# Nanobody edits against a bacterial rhodanese-like domain-containing protein

Target sequence: MQTLTAEQLRRVIEGPQRVPVINVLDQDSYEQKHIPESVSVPLSEPNFVDQVDEQVSNCTDPVVVYCASSSCDASERAAEKLERAGFTGVRDFEAGVEGWAEAGYRLEGEGESRPN

Starting nanobody, numbered sequentially along the chain: QVQLVESGGGSVQAGGSLRLSCAASGSNFSTLFLGWYRQAPGKQRELVAAINTLGRPSYADFVKGRFTISRDNAKNTVYLQMNSLKPEDTAVYYCKALDVSRTYSDENDDYWGQGTQVTVSS

Structure prediction before any mutation:
Amino acid sequence: MQTLTAEQLRRVIEGPQRVPVINVLDQDSYEQKHIPESVSVPLSEPNFVDQVDEQVSNCTDPVVVYCASSSCDASERAAEKLERAGFTGVRDFEAGVEGWAEAGYRLEGEGESRPN
Amino acid sequence: QVQLVESGGGSVQAGGSLRLSCAASGSNFSTLFLGWYRQAPGKQRELVAAINTLGRPSYADFVKGRFTISRDNAKNTVYLQMNSLKPEDTAVYYCKALDVSRTYSDENDDYWGQGTQVTVSS
């Protein structure tokens, strides 16, 4: 499984190619704060793999998953489940919401309820 | 537990066609995310095609256009239609299922078939 740093993720988000960035925490956690332009797909949902599949054109496309912090294992579990389903372009942003903020990047939440 | 049985493998001349079948039992087929993988001698196992629970397919770049994955929920069966076969397609082909109704994957929730040999001669 591949990982990426906050700087690498920023370049992905600001880059020309659309790459889905998936927050795997519950919906309430996403609504409180999340990485800009990311979407909520909770790992706890029974149809998690199908919902991620709807975010990509093909299961070989790049996709990023993240959760709260480096001590949160939900994004690693999500990435492993996607890889077992045949996704080949999955990367795990292990540092999560906390690592994004520690890198000095802005978070969104409260009044941001829709992916762009 | 999900059990997977592949069939339809065999030998064919280059340019020919084969249809692989994989019958699943032991679980609710409608919650299975399904795929075909292959392994040639001396190579790592690689994804060929996948199909989600709603029938939406995905393909590895090397096979797109020549192969078609499909599922028949009434027959609990996933298929791989392989056309325009090349000697490079010679491999053991495996059916794989992932039960997406499981919330976390602390347990093995994916299942493999025994594999079926496909041999393409020039």
């Amino acid at each position: 499984m591949q990982t990426l740093t906050a700087e690498q993720l920023r370049r992905v988000i600001e880059g020309p190619q659309r790459v889905p960035v998936i927050n795997v925490l519950d919906q309430d956690s996403y609504e409180q704060k999340h990485i800009p332009e990311s979407v909520s797909v909770p790992l706890s949902e029974p149809n998690f793999v199908d919902q991620v599949d709807e975010q990509v054109s093909n299961c070989t496309d790049p996709v990023v998953v993240y959760c709260a912090s480096s001590s949160c294992d939900a994004s690693e579990r999500a990435a492993e489940k996607l890889e077992r389903a045949g996704f080949t372009g999955v990367r795990d942003f292990e540092a999560g919401v906390e690592g994004w903020a520690e890198a000095g990047y802005r978070l969104e939440g409260e009044g941001e309820s829709r992916p762009n | 537990q999900v059990q997977l049985v592949e069939s339809g493998g065999g030998s064919v001349q280059a340019g020919g066609s084969l249809r692989l079948s994989c019958a699943a039992s032991g679980s609710n087929f409608s919650t299975l995310f399904l795929g075909w993988y292959r392994q040639a001698p001396g190579k790592q196992r690689e994804l060929v095609a996948a199909i989600n629970t709603l029938g939406r397919p995905s393909y590895a770049d090397f096979v797109k256009g020549r192969f078609t994955i499909s599922r028949d929920n009434a027959k609990n069966t996933v298929y791989l239609q392989m056309n325009s076969l090349k000697p490079e397609d010679t491999a053991v082909y495996y059916c794989k299922a992932l039960d997406v109704s499981r919330t976390y994957s602390d347990e093995n929730d994916d299942y493999w078939g025994q594999g079926t040999q496909v041999t393409v001669s020039s």

All structures and binding effects here are computational predictions, with no experimental measurements behind them.

## N52→R and R56→W

In the nanobody's CDR2, N52 hydrogen-bonds to target D53, while R56 salt-bridges to it and bonds to the backbone of target D53 and V56. The predicted effect on binding, judged against the starting parent, is a large reduction. No reliable placement emerges. Tryptophan cannot replace the salt bridge, though either edit could be responsible.

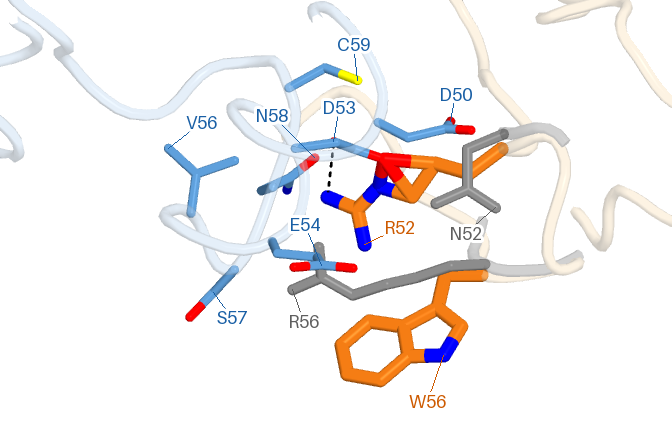
N52→R and R56→W near target D53 and V56, with old side chains gray, new ones orange and target residues blue. The close-ups each come from a single predicted structure, whose polar contacts are dashed; the text counts only contacts that most of the models share.

## D110→P

D110 in CDR3 forms a salt bridge with target R84. What proline produces here is much weaker predicted binding. The complex becomes uncertain, perhaps because proline constrains the loop's backbone as well as removing the charge.

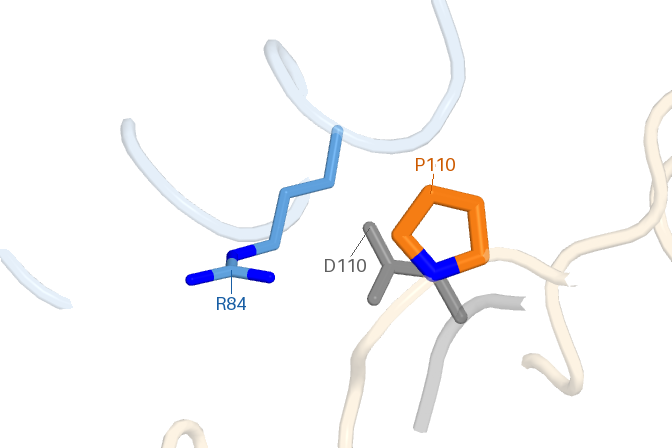
D110→P beside target R84.

## L98→V

L98 in CDR3 rests against target R84 and A85. The edit is expected to leave binding about as is, so the parent stays. The shorter valine reaches only A85, which apparently suffices.

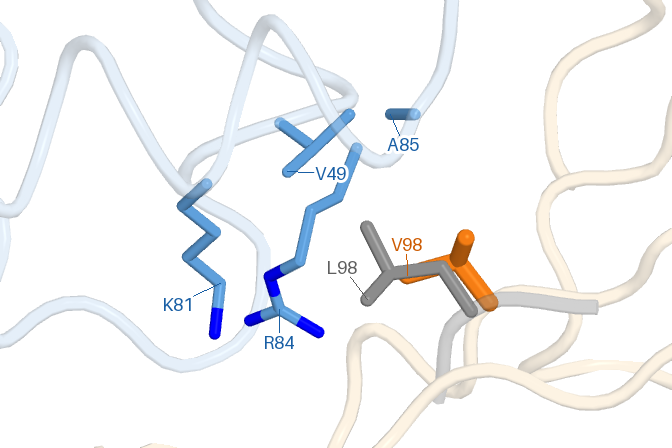
L98→V near target R84 and A85.

## F33→L and R102→G

F33 in CDR1 lies against target V49, D53 and A85, and the backbone of CDR3's R102 bonds to target K81. The modelled effect on binding is a steep reduction. The mutant has no dependable pose; losing the ring or loosening the loop could explain that.

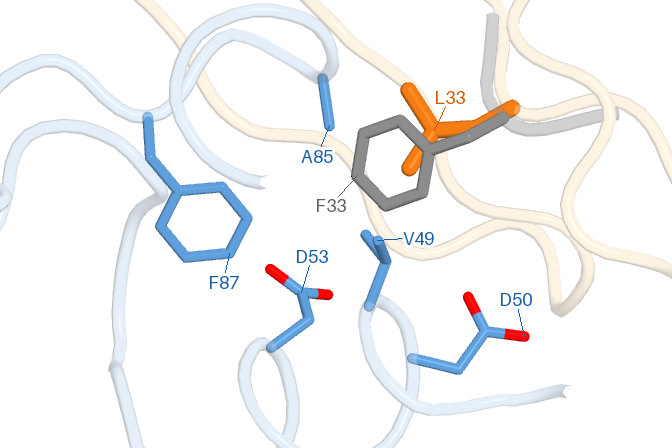
F33→L among target V49, D53 and A85.

## D110→K

This edit reverses the charge of D110, the partner of target R84. It produces weaker predicted binding. The docking is uncertain, plausibly because lysine and arginine repel.

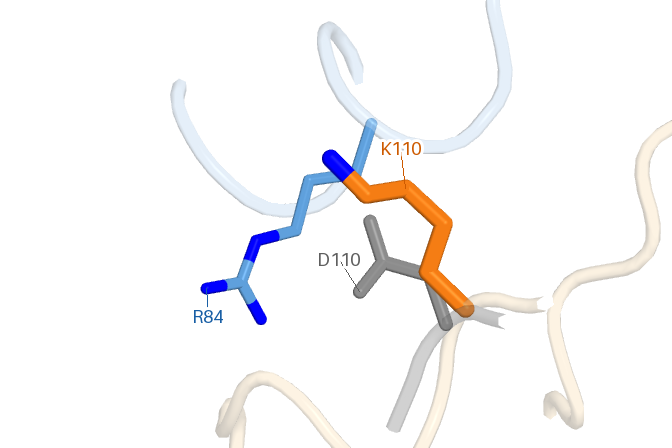
D110→K beside target R84.

## V100→G

V100 in CDR3 leans on target V49. Removing its side chain is expected to improve binding, and this mutant becomes the parent. Glycine only grazes target P46 and N47, but the nanobody's T103 now meets P46, suggesting that a more flexible loop settles closer.

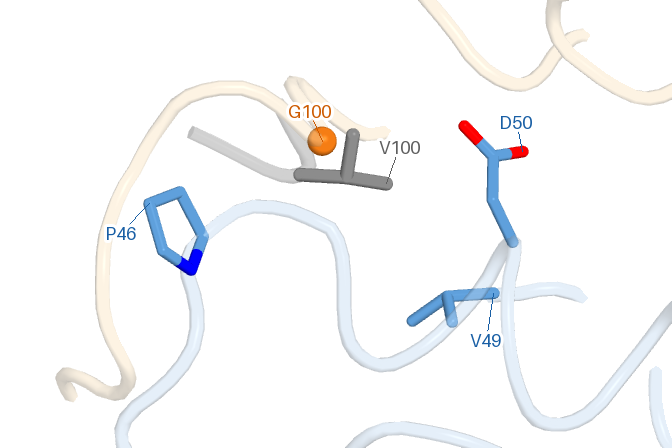
V100→G near target P46 and V49.

## F33→Y and L54→R

F33 now touches target V49, while L54 in CDR2 has no lasting partner. The computed effect is an improvement, and both edits carry forward. Y33 covers target V49 and A85 and hydrogen-bonds to D53. R54 salt-bridges to target E54, and the nanobody's N52 gains contact with target D50. Both edits plausibly suit this acidic helix, but their shares are unknown.

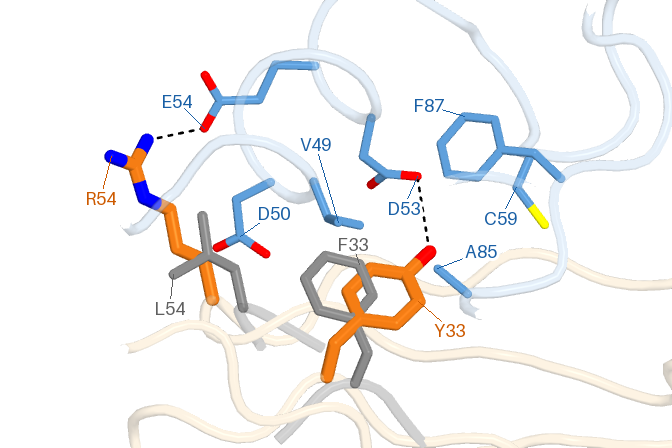
F33→Y and L54→R near target V49, D53, E54 and A85.

## R56→K and Y104→D

R56 bonds to the backbone of target D53 and V56. Y104 in CDR3 lies against target L43 and R77, hydrogen-bonding to D73 and R77. The pair produces tighter predicted binding and joins the parent. K56 keeps the backbone bonds and salt-bridges to D53, while the nanobody's L98 regains target R84. D104 has no steady partner, so the tyrosine's contacts seem dispensable.

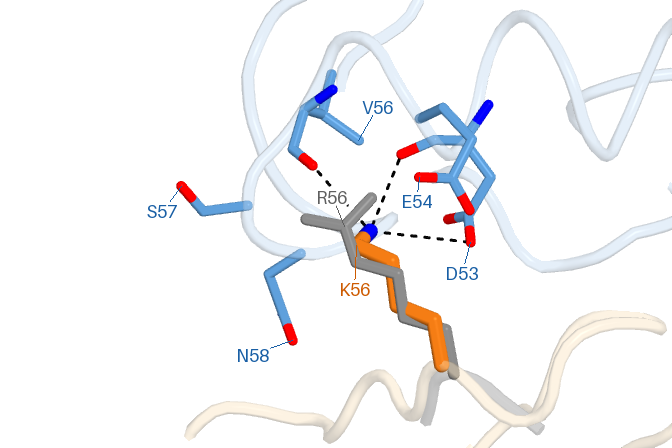
R56→K near target D53 and V56.

## N52→R, R54→H and S101→W

N52 touches target D50 and bonds to D53 and E54, R54 pairs with target E54, and CDR3's S101 skims target P46 and N47. These edits are expected to weaken binding greatly. R52 salt-bridges to D53, W101 lies against P46 and N47, and the nanobody's S58 bonds to target N58, but H54 loses E54. Both mutants with R52 fare badly, hinting that the site prefers a small residue, though neither isolates it.

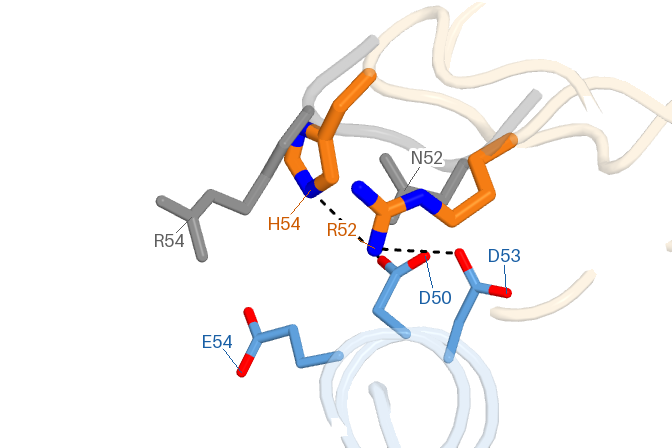
N52→R and R54→H near target D50, D53 and E54.

## R54→N and Y59→T

R54 salt-bridges to target E54, and Y59 in CDR2 bonds through its backbone to target N58. The predicted effect is roughly neutral, and the parent stays. T59 keeps that bond, which needs no particular side chain. N54 merely brushes target D50 and E54, so the salt bridge may matter little, unless T59 compensates.

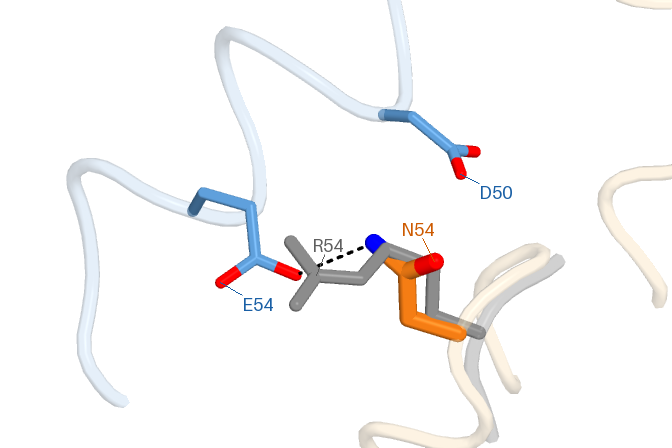
R54→N near target D50 and E54.

## Y59→T, L98→I and D110→Q

Y59 holds target N58 by its backbone, L98 touches target R84 and A85, and D110 pairs with R84. The trio produces tighter modelled binding and carries forward. T59 and I98 preserve their contacts, while Q110 lies against R84 without a salt bridge. Nanobody Y33 regains its bond to target D53, and the backbone of nanobody D106 bonds to R84. Position 110 apparently needs no negative charge, though no single edit can be credited.

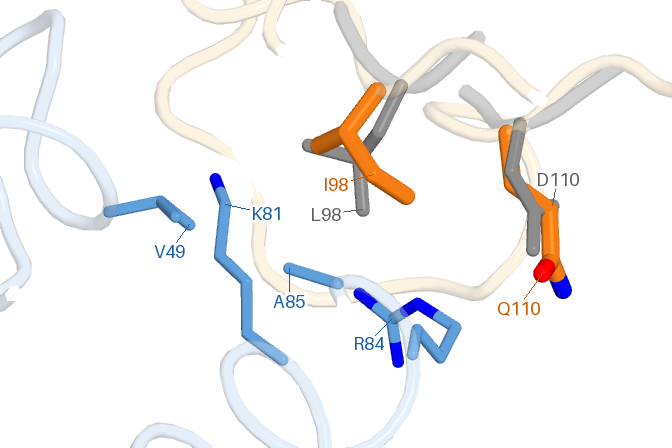
L98→I and D110→Q near target R84 and A85.

## S58→D, G100→V and D104→H

S58 in CDR2 nestles against target N58 and C59, bonding to the C59 backbone. The backbones of G100 and D104 bond to target N47 and K81, respectively. These edits are expected to weaken binding sharply. D58 keeps its contacts but sits near the like-charged target D53. V100 touches N47 without the bond, H104 loses its hold, and nanobody Y33, T103 and D106 shed contacts. Repulsion and a shifted CDR3 may both contribute.

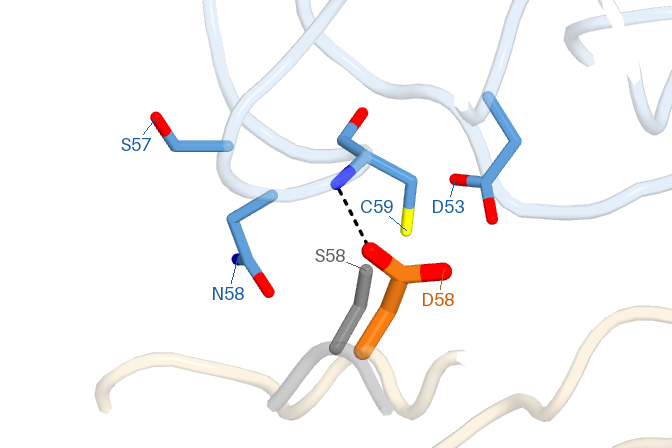
S58→D near target D53, N58 and C59.

## S58→F and I98→S

S58 sits against target N58 and C59, and I98 against target R84 and A85. The computed effect is a large reduction in binding. No trustworthy complex results. Phenylalanine may crowd the target loop, and serine gives up the nonpolar surface that leucine, valine and isoleucine share.

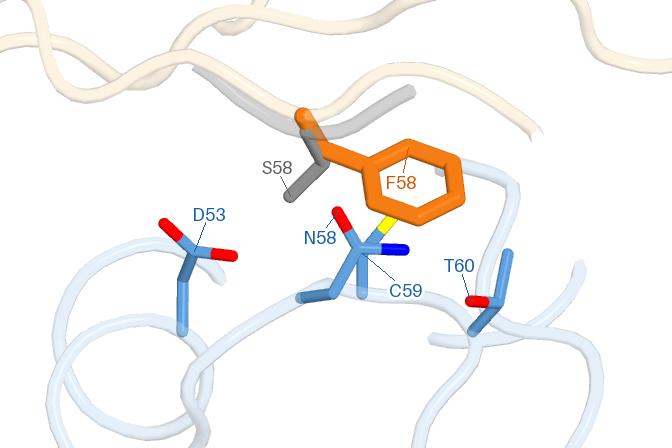
S58→F near target N58 and C59, with the mutant laid onto the parent's pose.

## T53→S and K56→N

T53 in CDR2 touches and hydrogen-bonds to target D50. K56 salt-bridges to target D53 and bonds to the backbone of D53, V56 and S57. The pair produces weaker predicted binding. S53 retains the hydrogen bonds, but it and the nanobody's N52 stop nestling against D50. N56 bonds only to target E54, probably lacking the reach and charge for lysine's network.

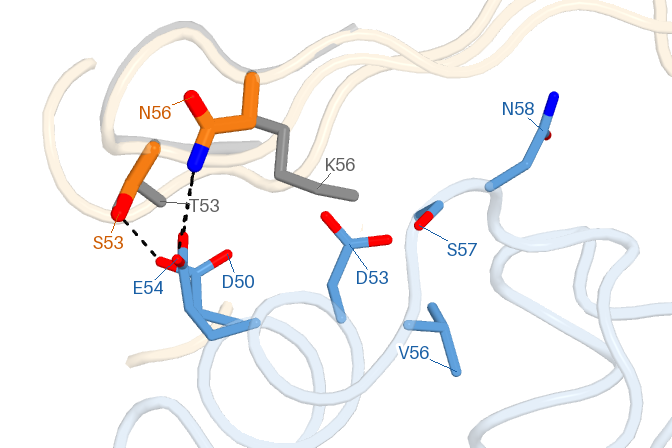
T53→S and K56→N near target D50, D53, E54 and V56.

## K56→I and P57→L

K56 ties CDR2 to target D53, V56 and S57, while its neighbor P57 lightly touches target S57 and N58. The edits are expected to weaken binding severely. The pose is unresolved. Isoleucine offers no polar side-chain bonds, and losing proline may also reshape the loop.

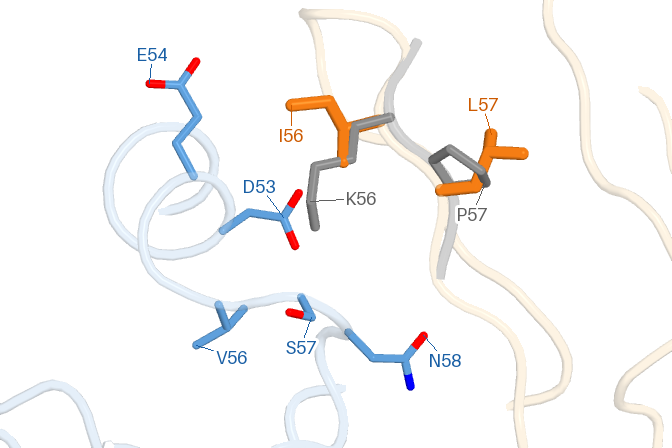
K56→I and P57→L near target D53, S57 and N58, with the mutant laid onto the parent's pose.

## E107→K

E107 in CDR3 makes only glancing contact with target R84. The predicted effect is about neutral, leaving the parent unchanged. Lysine is equally peripheral, which probably explains why reversing the charge matters so little.

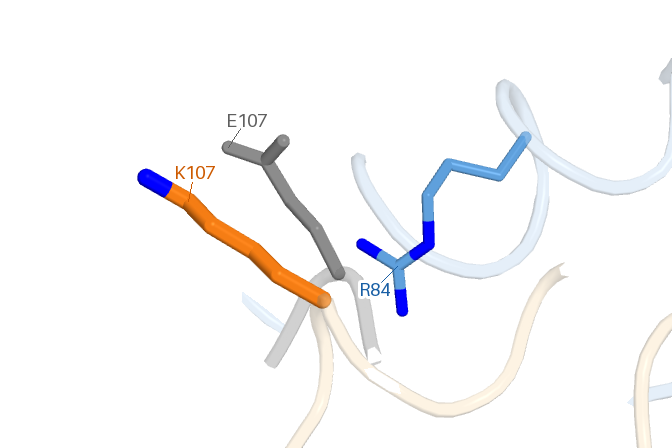
E107→K near target R84.

## Y33→A, R54→K and S105→L

Y33 covers target V49, D53 and A85 and bonds to D53. R54 pairs with target E54, and CDR3's S105 touches and bonds to target R77. The trio produces far weaker modelled binding. A33 and K54 scarcely reach target D50 and E54, respectively, L105 moves to target L43, and nanobody T103 loses target S44. The missing ring is a likely cause, though untested alone.

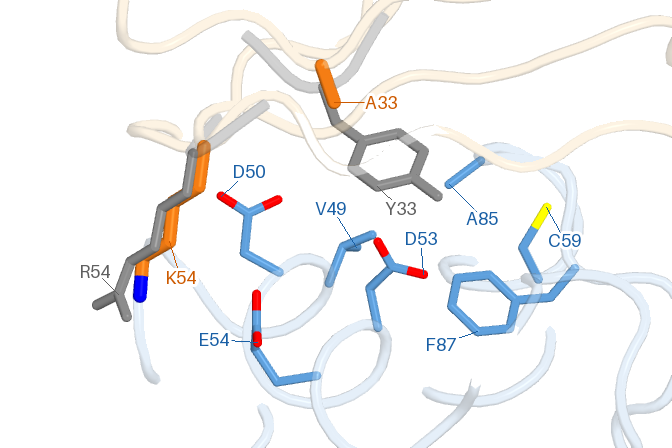
Y33→A and R54→K near target V49, D53, E54 and A85.

## K96→G and D109→N

In CDR3, K96 bonds to the backbone of target R84, and D109 salt-bridges to target K81 and R84. The edits are expected to weaken binding. G96 loses contact and N109 just grazes K81. Nanobody I98 and R102 also lose contacts, while Q110 gains a bond to the R84 backbone and framework Y37 shifts from target G86 to A85. The lost charges probably helped secure CDR3 on this basic helix.

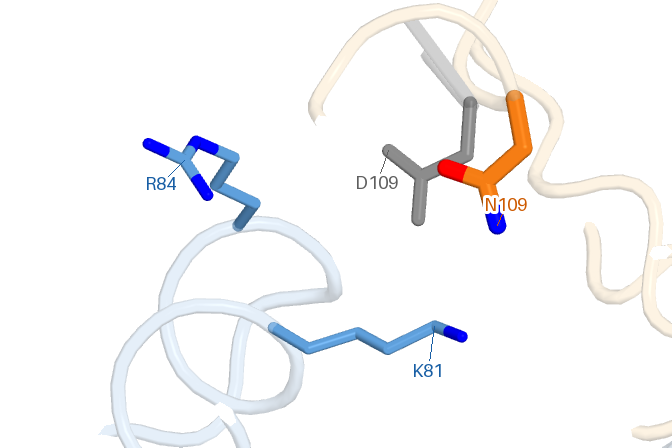
D109→N near target K81 and R84.

## T53→R and R54→K

T53 grips target D50 through backbone and side chain, and R54 pairs with target E54. The predicted effect is a large reduction in binding. R53 and K54 salt-bridge to D50 and E54, and framework L47 meets target T88. However, T53's close fit is gone, and nanobody Y33 leaves target D53 and A85 for D50. The bulkier arginine may displace the interface despite its matching charge.

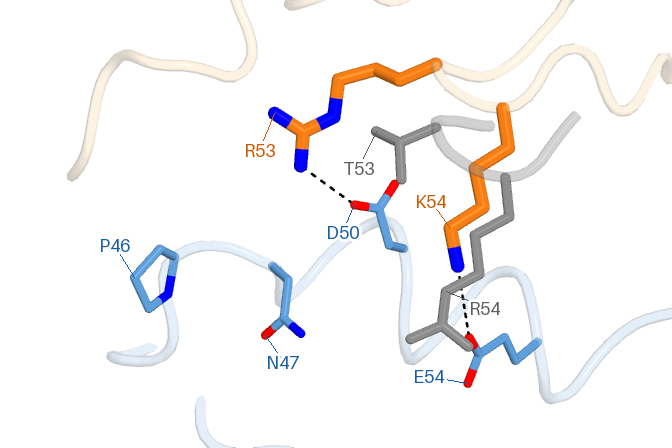
T53→R and R54→K near target D50 and E54.

## The best design

The best design carries F33→Y, L54→R, R56→K, Y59→T, L98→I, V100→G, Y104→D and D110→Q. It has a confidently modelled interface and is predicted to bind far better than the start.

Final sequence: QVQLVESGGGSVQAGGSLRLSCAASGSNFSTLYLGWYRQAPGKQRELVAAINTRGKPSTADFVKGRFTISRDNAKNTVYLQMNSLKPEDTAVYYCKAIDGSRTDSDENDQYWGQGTQVTVSS

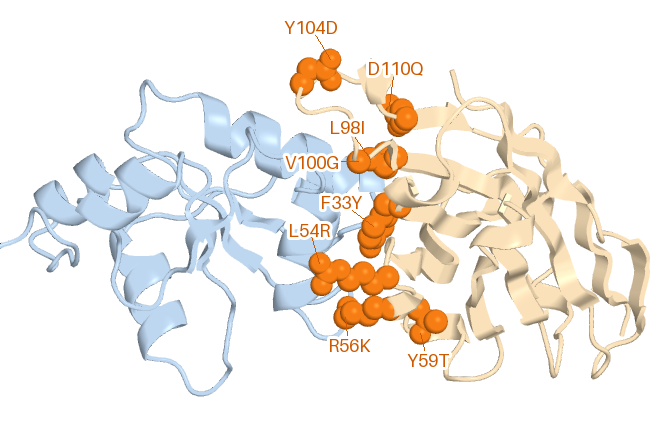
The final complex, with the target pale blue, the nanobody pale orange and side chains that differ from the start as orange spheres.

## What this target wants

At the target's acidic D50, D53 and E54, the predictions favor an aromatic ring at nanobody position 33, compact polar N52 and T53, and a long positive side chain at 56. Small, uncharged S58 suits the adjoining target loop. Positions 54 and 59 appear more tolerant.

At the target's basic K81 and R84, they favor K96 and acidic D109, a branched nonpolar residue at 98, and glutamine or aspartate at 110. Glycine at 100 seems to let CDR3 approach target P46 and N47.

The clearest things to avoid are proline and lysine at 110. Evidence from combined edits also argues against arginine at 52 or 53, bulk or negative charge at 58, and losing the ring at 33 or the charge at 56. An added salt bridge is not enough to improve predicted binding when neighboring contacts are displaced.